# Substitutions in an antibody Fv against UPF0102 protein CLFO_22760

The target is UPF0102 protein CLFO_22760, from Eubacteriales.

Target sequence: MKKKTGHYGEQLSRKYFINKGYLILNSNYRTRLGEIDIIAQKDDTIIFVEVKTRKTMTFGLAREAVNYKKQVTLIKLAEQYIQYKKLKNMNFRFDVMEVQWNENKNQYEINHIENAF

Starting Fv, with heavy (HC) and light (LC) chains each numbered sequentially: VH: EVQLQESGPSLVKPSQTLSLTCSVTGDSISSVLWSWIRKFPGNKLEYMGYIPPLVNPKYHPSLKSRISITRDTSKNQYYLQLNSVTTEDTATYYCARDEDYYWGQGTSVTVSS VL: DIVLTQSPATLSVTPGDSVSLSCRASQSVSDDLHWYQQKSHESPRLLIKYASESLSGIPSRFSGSGSGTDFTLSINSVETEDFGMYFCQQVQYFPPTFGGGTKLEIK

Predicted starting complex, target first:
């Protein structure tokens, strides 16, 4: 159940970024440390994105949506990606996409939080 | 083989700025997370903040208005600056590699007139 | 801030005894809890990470258990080198917070 909801939230998030002019570099980038849901690029900026799919009608604060342990893990994963791709002279950013089912409207709502941590 | 060593003054007057240096050998400070932690008289430990790669430092909310953590990768050092100190800032200060066993020896700082 | 309450504050034992130290969190921190030992005039030493993960170089007599809000550090057959302070630390939420400590001392 959460797996299906999370998958759809990630699909919506990728579409969102494509519509905003981002190039999707990777989806579900995995190492032994864990996974980055979306890696995207616009100009000289690469963003590492955590997608949070929620069943409740309320959006949380950006920093509270990704706890400290997850933030540290994402930073380590991003370092691995940067080394793997040998990226230089780029700006890096960590974003959160909050994707929440709105039962009243029978649709998902998206909140993009830039520089979430 | 990773070693951390704190250095700086042992005595600071109230209202002044406390400045500490952590010198790191056996690892590069340009990767992983590096933190400052202090231990008050009475054995209370407080995580002050950390400096990660790629993004800005993060600080304990109670210190946010007067703390700064910075680094110099060419010297493999990172720094703590705590402004407007009071006697309540008297503590042993540790630098540490986050979530690991690599803590410095600690440096005792007394804030007193 | 997540409050960690350690009990007992002091535990007096004889070498060879087996003991359990408690850490209780004010809200769930899943498995994101570490245990440290600090002896006099030394820096803290990580004993157990993520509630129960053992570490290279740490004697096997140390083990951790628990999740959520209730955590235990167990020391099977305390040795004289084990006396000192023990702290728990949660690392799920920022700021990471520490318990008040348990002093393990000789009876």
């Amino acid at each position: 159940m959460k797996k299906k909801t999370g998958h759809y939230g990630e699909q919506l998030s990728r579409k969102y970024f494509i519509n905003k002019g981002y190039l999707i570099l990777n989806s579900n980038y995995r190492t032994r440390l864990g996974e980055i849901d979306i890696i995207a690029q616009k100009d000289d900026t690469i963003i590492f994105v955590e997608v949070k799919t929620r069943k409740t009608m309320t959006f949380g604060l950006a920093r509270e949506a990704v706890n400290y342990k997850k933030q540290v893990t994402l930073i380590k994963l991003a370092e691995q990606y940067i080394q793997y791709k040998k990226l230089k002279n780029m700006n890096f950013r960590f974003d959160v996409m909050e994707v929440q089912w709105n039962e009243n409207k029978n649709q998902y709502e998206i909140n993009h939080i830039e520089n979430a941590f | 083989e990773v070693q951390l060593q704190e250095s700086g003054p042992s005595l600071v007057k109230p209202s002044q700025t406390l400045s500490l240096t952590c010198s790191v050998t056996g690892d590069s400070i340009s990767s992983v997370l590096w933190s400052w932690i202090r231990k008050f008289p009475g054995n209370k430990l407080e995580y002050m903040g950390y400096i990660p790669p790629l993004v800005n430092p993060k600080y304990h909310p109670s210190l946010k208005s007067r703390i700064s953590i910075t680094r110099d990768t060419s010297k493999n050092q990172y720094y703590l600056q705590l402004n407007s100190v009071t006697t309540e800032d008297t503590a042993t200060y540790y630098c540490a590699r986050d979530e690991d066993y690599y803590w410095g020896q600690g440096t005792s700082v007394t804030v007193s007139s | 801030d997540i409050v960690l309450t350690q009990s007992p504050a002091t535990l007096s034992v004889t070498p060879g005894d087996s003991v359990s130290l408690s850490c209780r969190a004010s809200q769930s921190v899943s498995d994101d809890l570490h245990w440290y030992q600090q002896k006099s005039h030394e820096s803290p030493r990580l004993l157990i990470k993520y509630a129960s993960e053992s570490l290279s170089g740490i004697p096997s007599r140390f083990s951790g258990s628990g999740s959520g809000t209730d955590f235990t550090l167990s020391i099977n057959s305390v040795e004289t080198e084990d006396f000192g302070m023990y702290f728990c630390q949660q690392v799920q939420y920022f700021p990471p917070t520490f318990g008040g400590g348990t002093k393990l001392e000789i009876k």

None of these binders has been made or assayed, so every structure and binding outcome is a prediction.

## 1. LC Y93L

Q: What does leucine do in place of LC Tyr93 in CDR-L3?

A: Predicted binding is about the same, so the starting design remains the running best. Either side chain rests against target Asn67, suggesting that this contact needs no aromatic ring. Other contacts shift without net benefit.

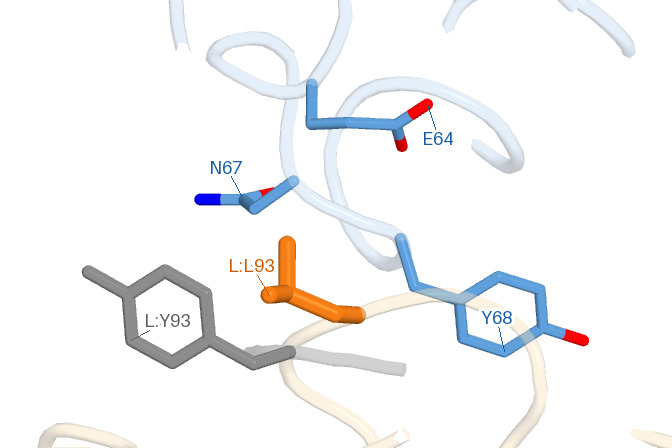
LC Y93L, with the old side chain gray, the new one orange, and target Glu64, Asn67 and Tyr68 blue. Dashes in these pictures mark polar contacts in a single prediction; the discussion ignores those that don't recur across predictions.

## 2. HC D98G

Q: What happens when HC Asp98 in CDR-H3 becomes glycine?

A: The mutant comes out behind in the prediction and is dropped. Aspartate hydrogen-bonds to target Tyr68, whereas the glycine mutant cannot be placed reliably. Removing the side chain may leave a gap or loosen the loop.

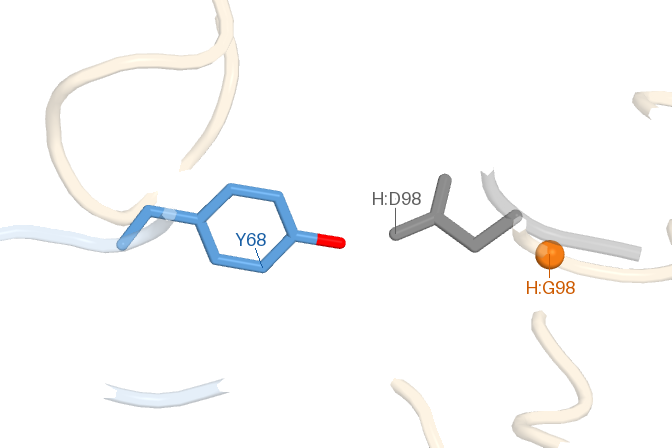
HC D98G beside target Tyr68.

## 3. HC V55I

Q: How does isoleucine compare with HC Val55 in CDR-H2?

A: Predicted binding is stronger, and this mutant becomes the running best. Valine touches only target Phe94. Isoleucine also reaches target Glu79, Ile82 and Phe92, and backbone hydrogen bonds now link HC positions 54 and 55 to that glutamate. The extra carbon probably fills the hydrophobic patch between the target's helix and strands more fully.

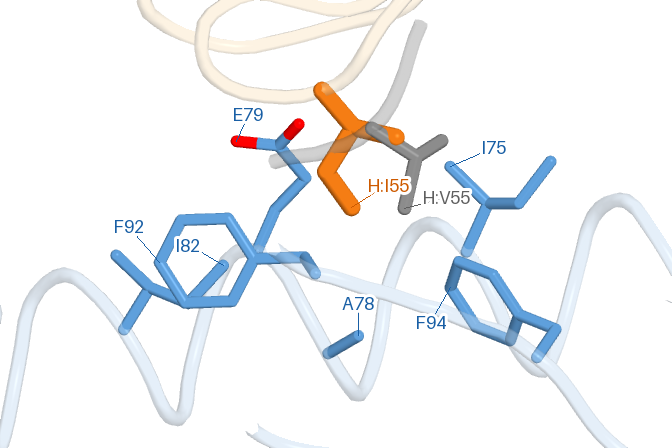
HC V55I, with the old binder overlaid on the new pose, among target Ile75, Ala78, Glu79, Ile82, Phe92 and Phe94.

## 4. LC Y93L

Q: With HC Ile55 in place, what does replacing LC Tyr93 with leucine do?

A: The substitution is computed to be favorable and joins the running best. Tyrosine here only grazes target Tyr68, while leucine brushes target Ala65, Asn67 and Tyr68. The salt bridge from LC Asp32 to target Lys69 disappears, as does packing between LC Gln92 and target Asn67. These contacts do not explain the gain, but a substitution's effect can evidently depend on its background.

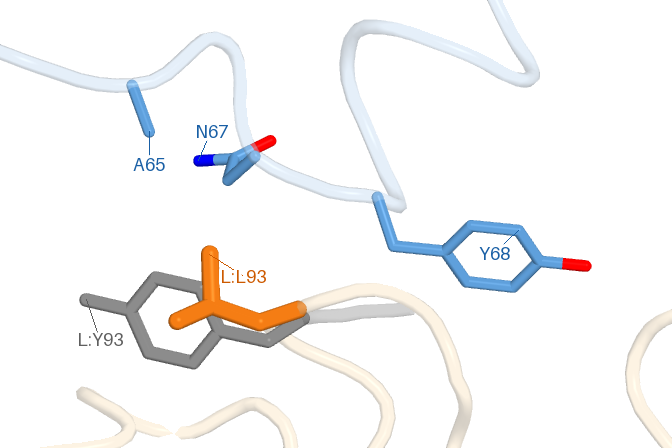
LC Y93L near target Ala65, Asn67 and Tyr68.

## 5. HC L54Y

Q: What follows when HC Leu54 in CDR-H2 becomes tyrosine?

A: The mutant is far less likely to bind, by the model, so leucine stays. Leucine lies against target Glu79 and Ile82, with a backbone hydrogen bond to the glutamate. Tyrosine yields no dependable pose, perhaps because its ring is too bulky to sit against the helix.

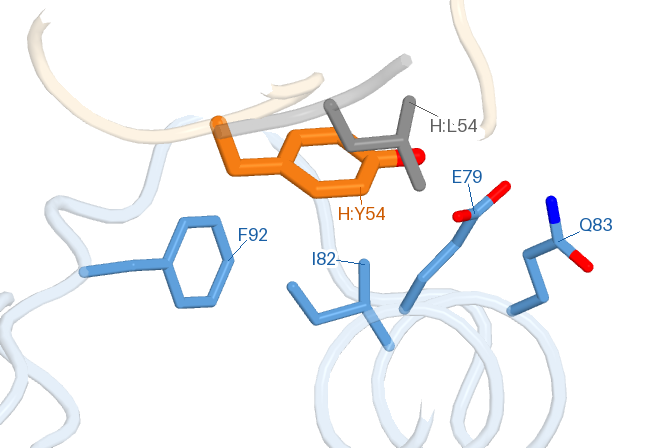
HC L54Y with target Glu79, Ile82, Gln83 and Phe92.

## 6. LC P96L

Q: How does leucine fare in place of LC Pro96 in CDR-L3?

A: It comes out ahead in the prediction and is carried forward. Both residues pack against target Tyr68, which loses its hydrogen bond to framework HC Tyr47 in the mutant. The larger leucine may enclose the ring well enough to outweigh that loss.

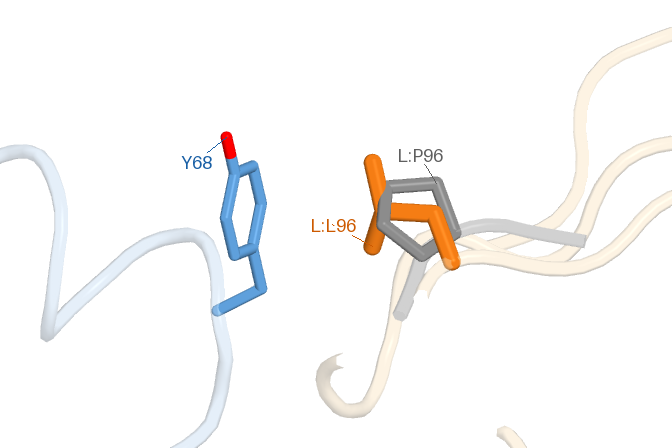
LC P96L next to target Tyr68.

## 7. HC D98V

Q: What is the effect of exchanging HC Asp98 for valine?

A: The substitution is predicted to be harmless, and the running best is unchanged. The hydrogen bond to target Tyr68 gives way to a faint touch, while HC Pro52 gains contact with target Glu79. That bond therefore looks dispensable here, and glycine's earlier cost may reflect flexibility or lost volume.

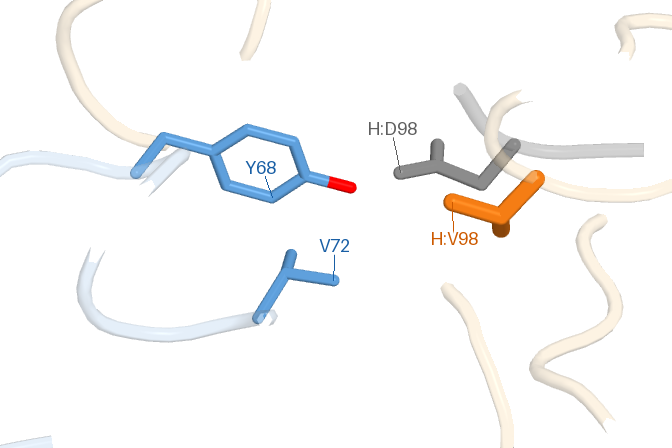
HC D98V with target Tyr68 and Val72.

## 8. HC L54T

Q: What does threonine do in place of HC Leu54?

A: The model rates this mutant more likely to bind, making it the running best. Threonine keeps the backbone hydrogen bond to target Glu79 and the contact with target Ile82. It trades leucine's packing against target Glu79 and Gln83 for a further hydrogen bond to the glutamate. A small hydroxyl-bearing side chain plausibly suits this carboxylate better than leucine or the much longer tyrosine.

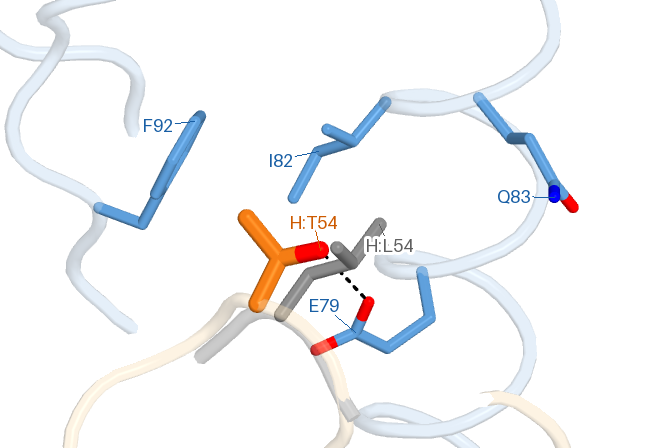
HC L54T beside target Glu79, Ile82, Gln83 and Phe92.

## 9. HC L33Y

Q: What happens when HC Leu33 in CDR-H1 becomes tyrosine?

A: Predicted binding is much weaker, and the mutant is discarded. Leucine meets target Val72 and Ile75, but tyrosine keeps only the valine. HC Tyr50 also loses target Tyr68, and HC Glu99 loses target Val72, suggesting that the large polar ring disturbs the surrounding packing.

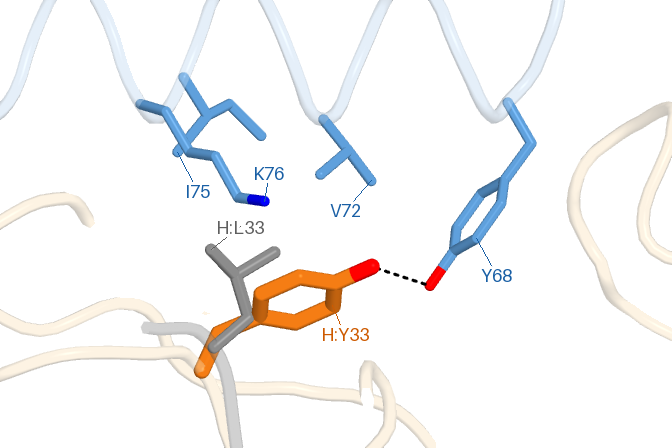
HC L33Y with target Tyr68, Val72, Ile75 and Lys76.

## 10. HC E99D

Q: What comes of shortening HC Glu99 in CDR-H3 to aspartate?

A: The prediction hardly moves, so glutamate stays. Both acids form a salt bridge with target Lys76, though only glutamate also touches target Val72. That extra packing appears to count for little.

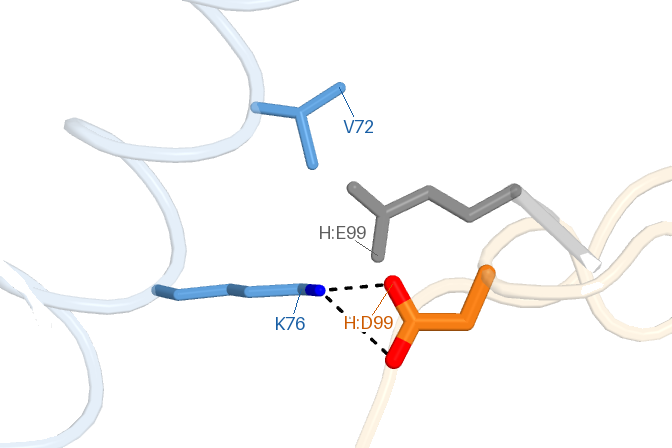
HC E99D near target Val72 and Lys76.

## 11. HC D98E

Q: What comes of lengthening HC Asp98 to glutamate?

A: The substitution is computed to be neutral and is not kept. Glutamate preserves the hydrogen bond to target Tyr68 and adds packing against it. With valine also tolerated, this position seems to accept varied side chains.

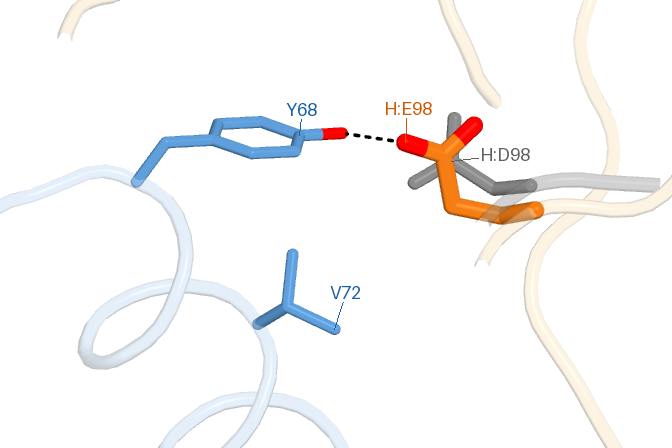
HC D98E beside target Tyr68 and Val72.

## 12. LC F94L

Q: How does leucine compare with LC Phe94 in CDR-L3?

A: The two come out about level in the prediction, and phenylalanine remains. Each lies against target Tyr68, so a nonpolar surface seems sufficient, aromatic or not.

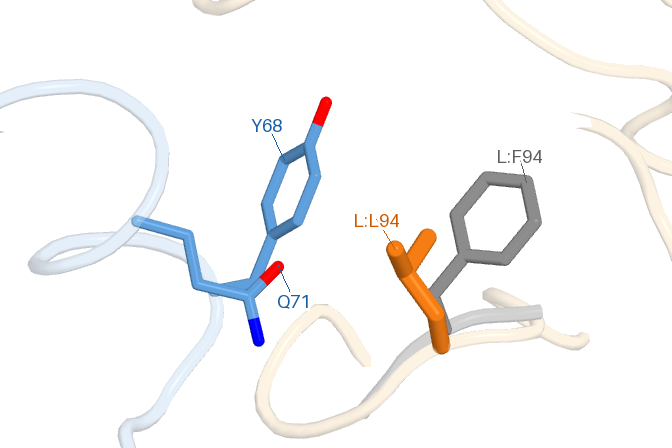
LC F94L with target Tyr68 and Gln71.

## 13. LC Y50W

Q: What does tryptophan do in place of LC Tyr50 in CDR-L2?

A: The mutant is about as likely to bind, by the model, and the running best stands. Either ring leans on target Lys69, presumably along its hydrocarbon stem, and the larger one finds no new partner.

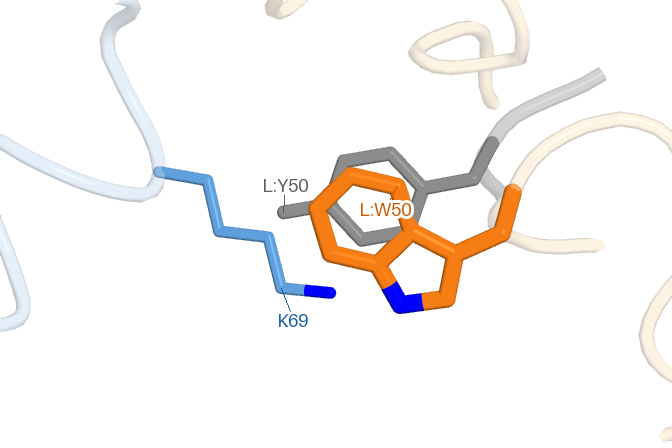
LC Y50W next to target Lys69.

## 14. HC P53T

Q: What follows when HC Pro53 in CDR-H2 becomes threonine?

A: Predicted binding is essentially unchanged, so proline stays. Threonine retains the packing against target Glu79 and adds a backbone hydrogen bond to it, while HC Ile55 picks up target Ile75. Losing proline's rigidity may offset these additions.

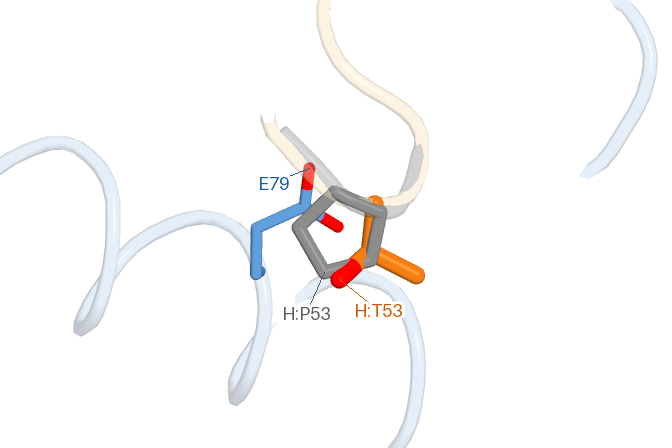
HC P53T beside target Glu79.

## 15. HC L33F

Q: How does phenylalanine fare in place of HC Leu33?

A: It is computed to be unfavorable, and leucine is retained. The ring keeps target Val72 and Ile75 and reaches target Lys76, but HC Glu99 loses its contact with that valine. Both aromatics tried here may crowd the site, with tyrosine's hydroxyl adding to the cost.

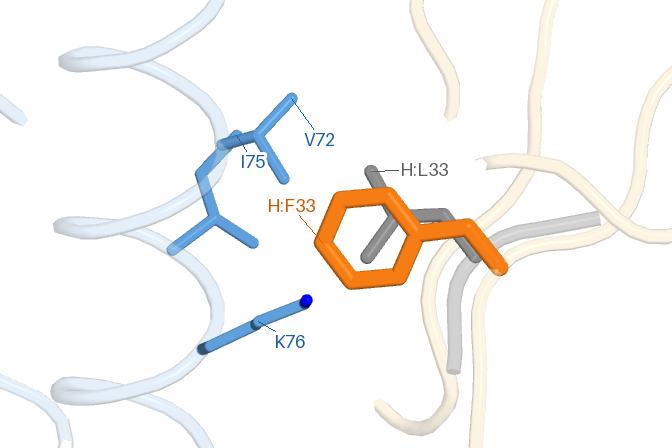
HC L33F with target Val72, Ile75 and Lys76.

## 16. HC I55K

Q: What is the effect of exchanging HC Ile55 for lysine?

A: The substitution is predicted to be very harmful and is rejected. Isoleucine nestles among target Glu79, Ile82, Phe92 and Phe94, whereas lysine finds no consistent partner. HC Thr54 loses its hydrogen bonds to target Glu79, and new contacts nearby do not compensate. The hydrophobic patch probably excludes the charge, shifting the loop.

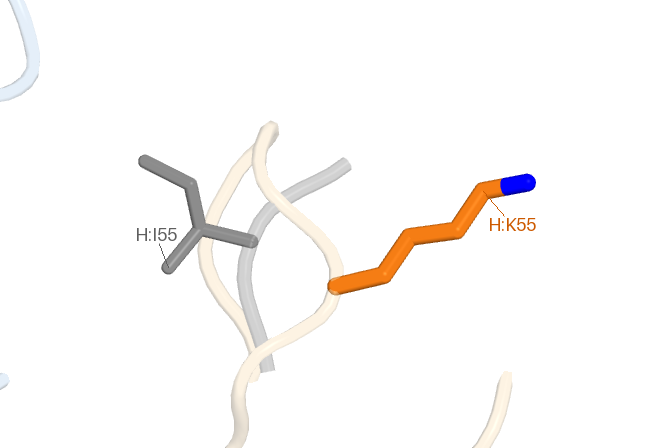
HC I55K, with the old binder overlaid on the new pose and no target residue drawn.

## 17. HC P52D

Q: What happens when HC Pro52 in CDR-H2 becomes aspartate?

A: The mutant falls far behind in the prediction, so proline is kept. Proline sits against target Ile75 and Glu79, but with aspartate the model settles on no clear complex. A carboxylate may be repelled by the glutamate and poorly accommodated by the isoleucine, and the loop may also lose its shape.

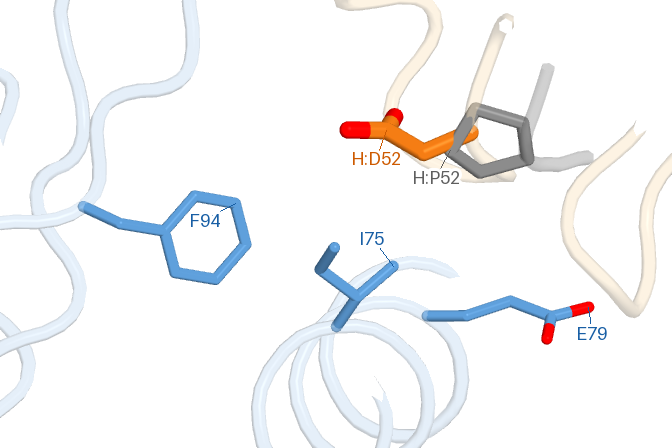
HC P52D near target Ile75, Glu79 and Phe94.

## The final design and what the predictions favor

The overall best carries HC L54T/V55I and LC Y93L/P96L. Its predicted binding is much stronger than that of the starting design, and its interface is modelled with confidence.

Final sequence: VH: EVQLQESGPSLVKPSQTLSLTCSVTGDSISSVLWSWIRKFPGNKLEYMGYIPPTINPKYHPSLKSRISITRDTSKNQYYLQLNSVTTEDTATYYCARDEDYYWGQGTSVTVSS VL: DIVLTQSPATLSVTPGDSVSLSCRASQSVSDDLHWYQQKSHESPRLLIKYASESLSGIPSRFSGSGSGTDFTLSINSVETEDFGMYFCQQVQLFPLTFGGGTKLEIK

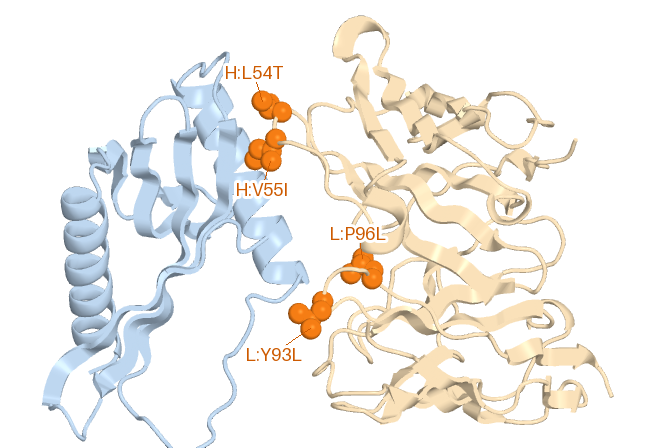
The whole final complex, with the target pale blue, the binder pale orange and side chains that differ from the start as orange spheres.

The predictions favor a binder that holds two areas of this target. At target Ile75, Glu79, Ile82, Phe92 and Phe94, CDR-H2 does best with proline at HC 52, a small hydrogen-bonding threonine at HC 54 and hydrophobic isoleucine at HC 55.

Around target Tyr68, they favor leucine at LC 96 and a nonpolar side chain at LC 94, alongside packing from HC Tyr50 and a backbone hydrogen bond from LC Gln92. HC 98 accepts aspartate, glutamate or valine, and leucine at LC 93 helps once HC Ile55 is present. Between the two areas, aliphatic HC Leu33 suits target Val72 and Ile75, and either acid at HC 99 pairs with target Lys76.

The predictions argue against aromatic rings at HC 33, tyrosine at HC 54, glycine at HC 98, and charge in the form of aspartate at HC 52 or lysine at HC 55.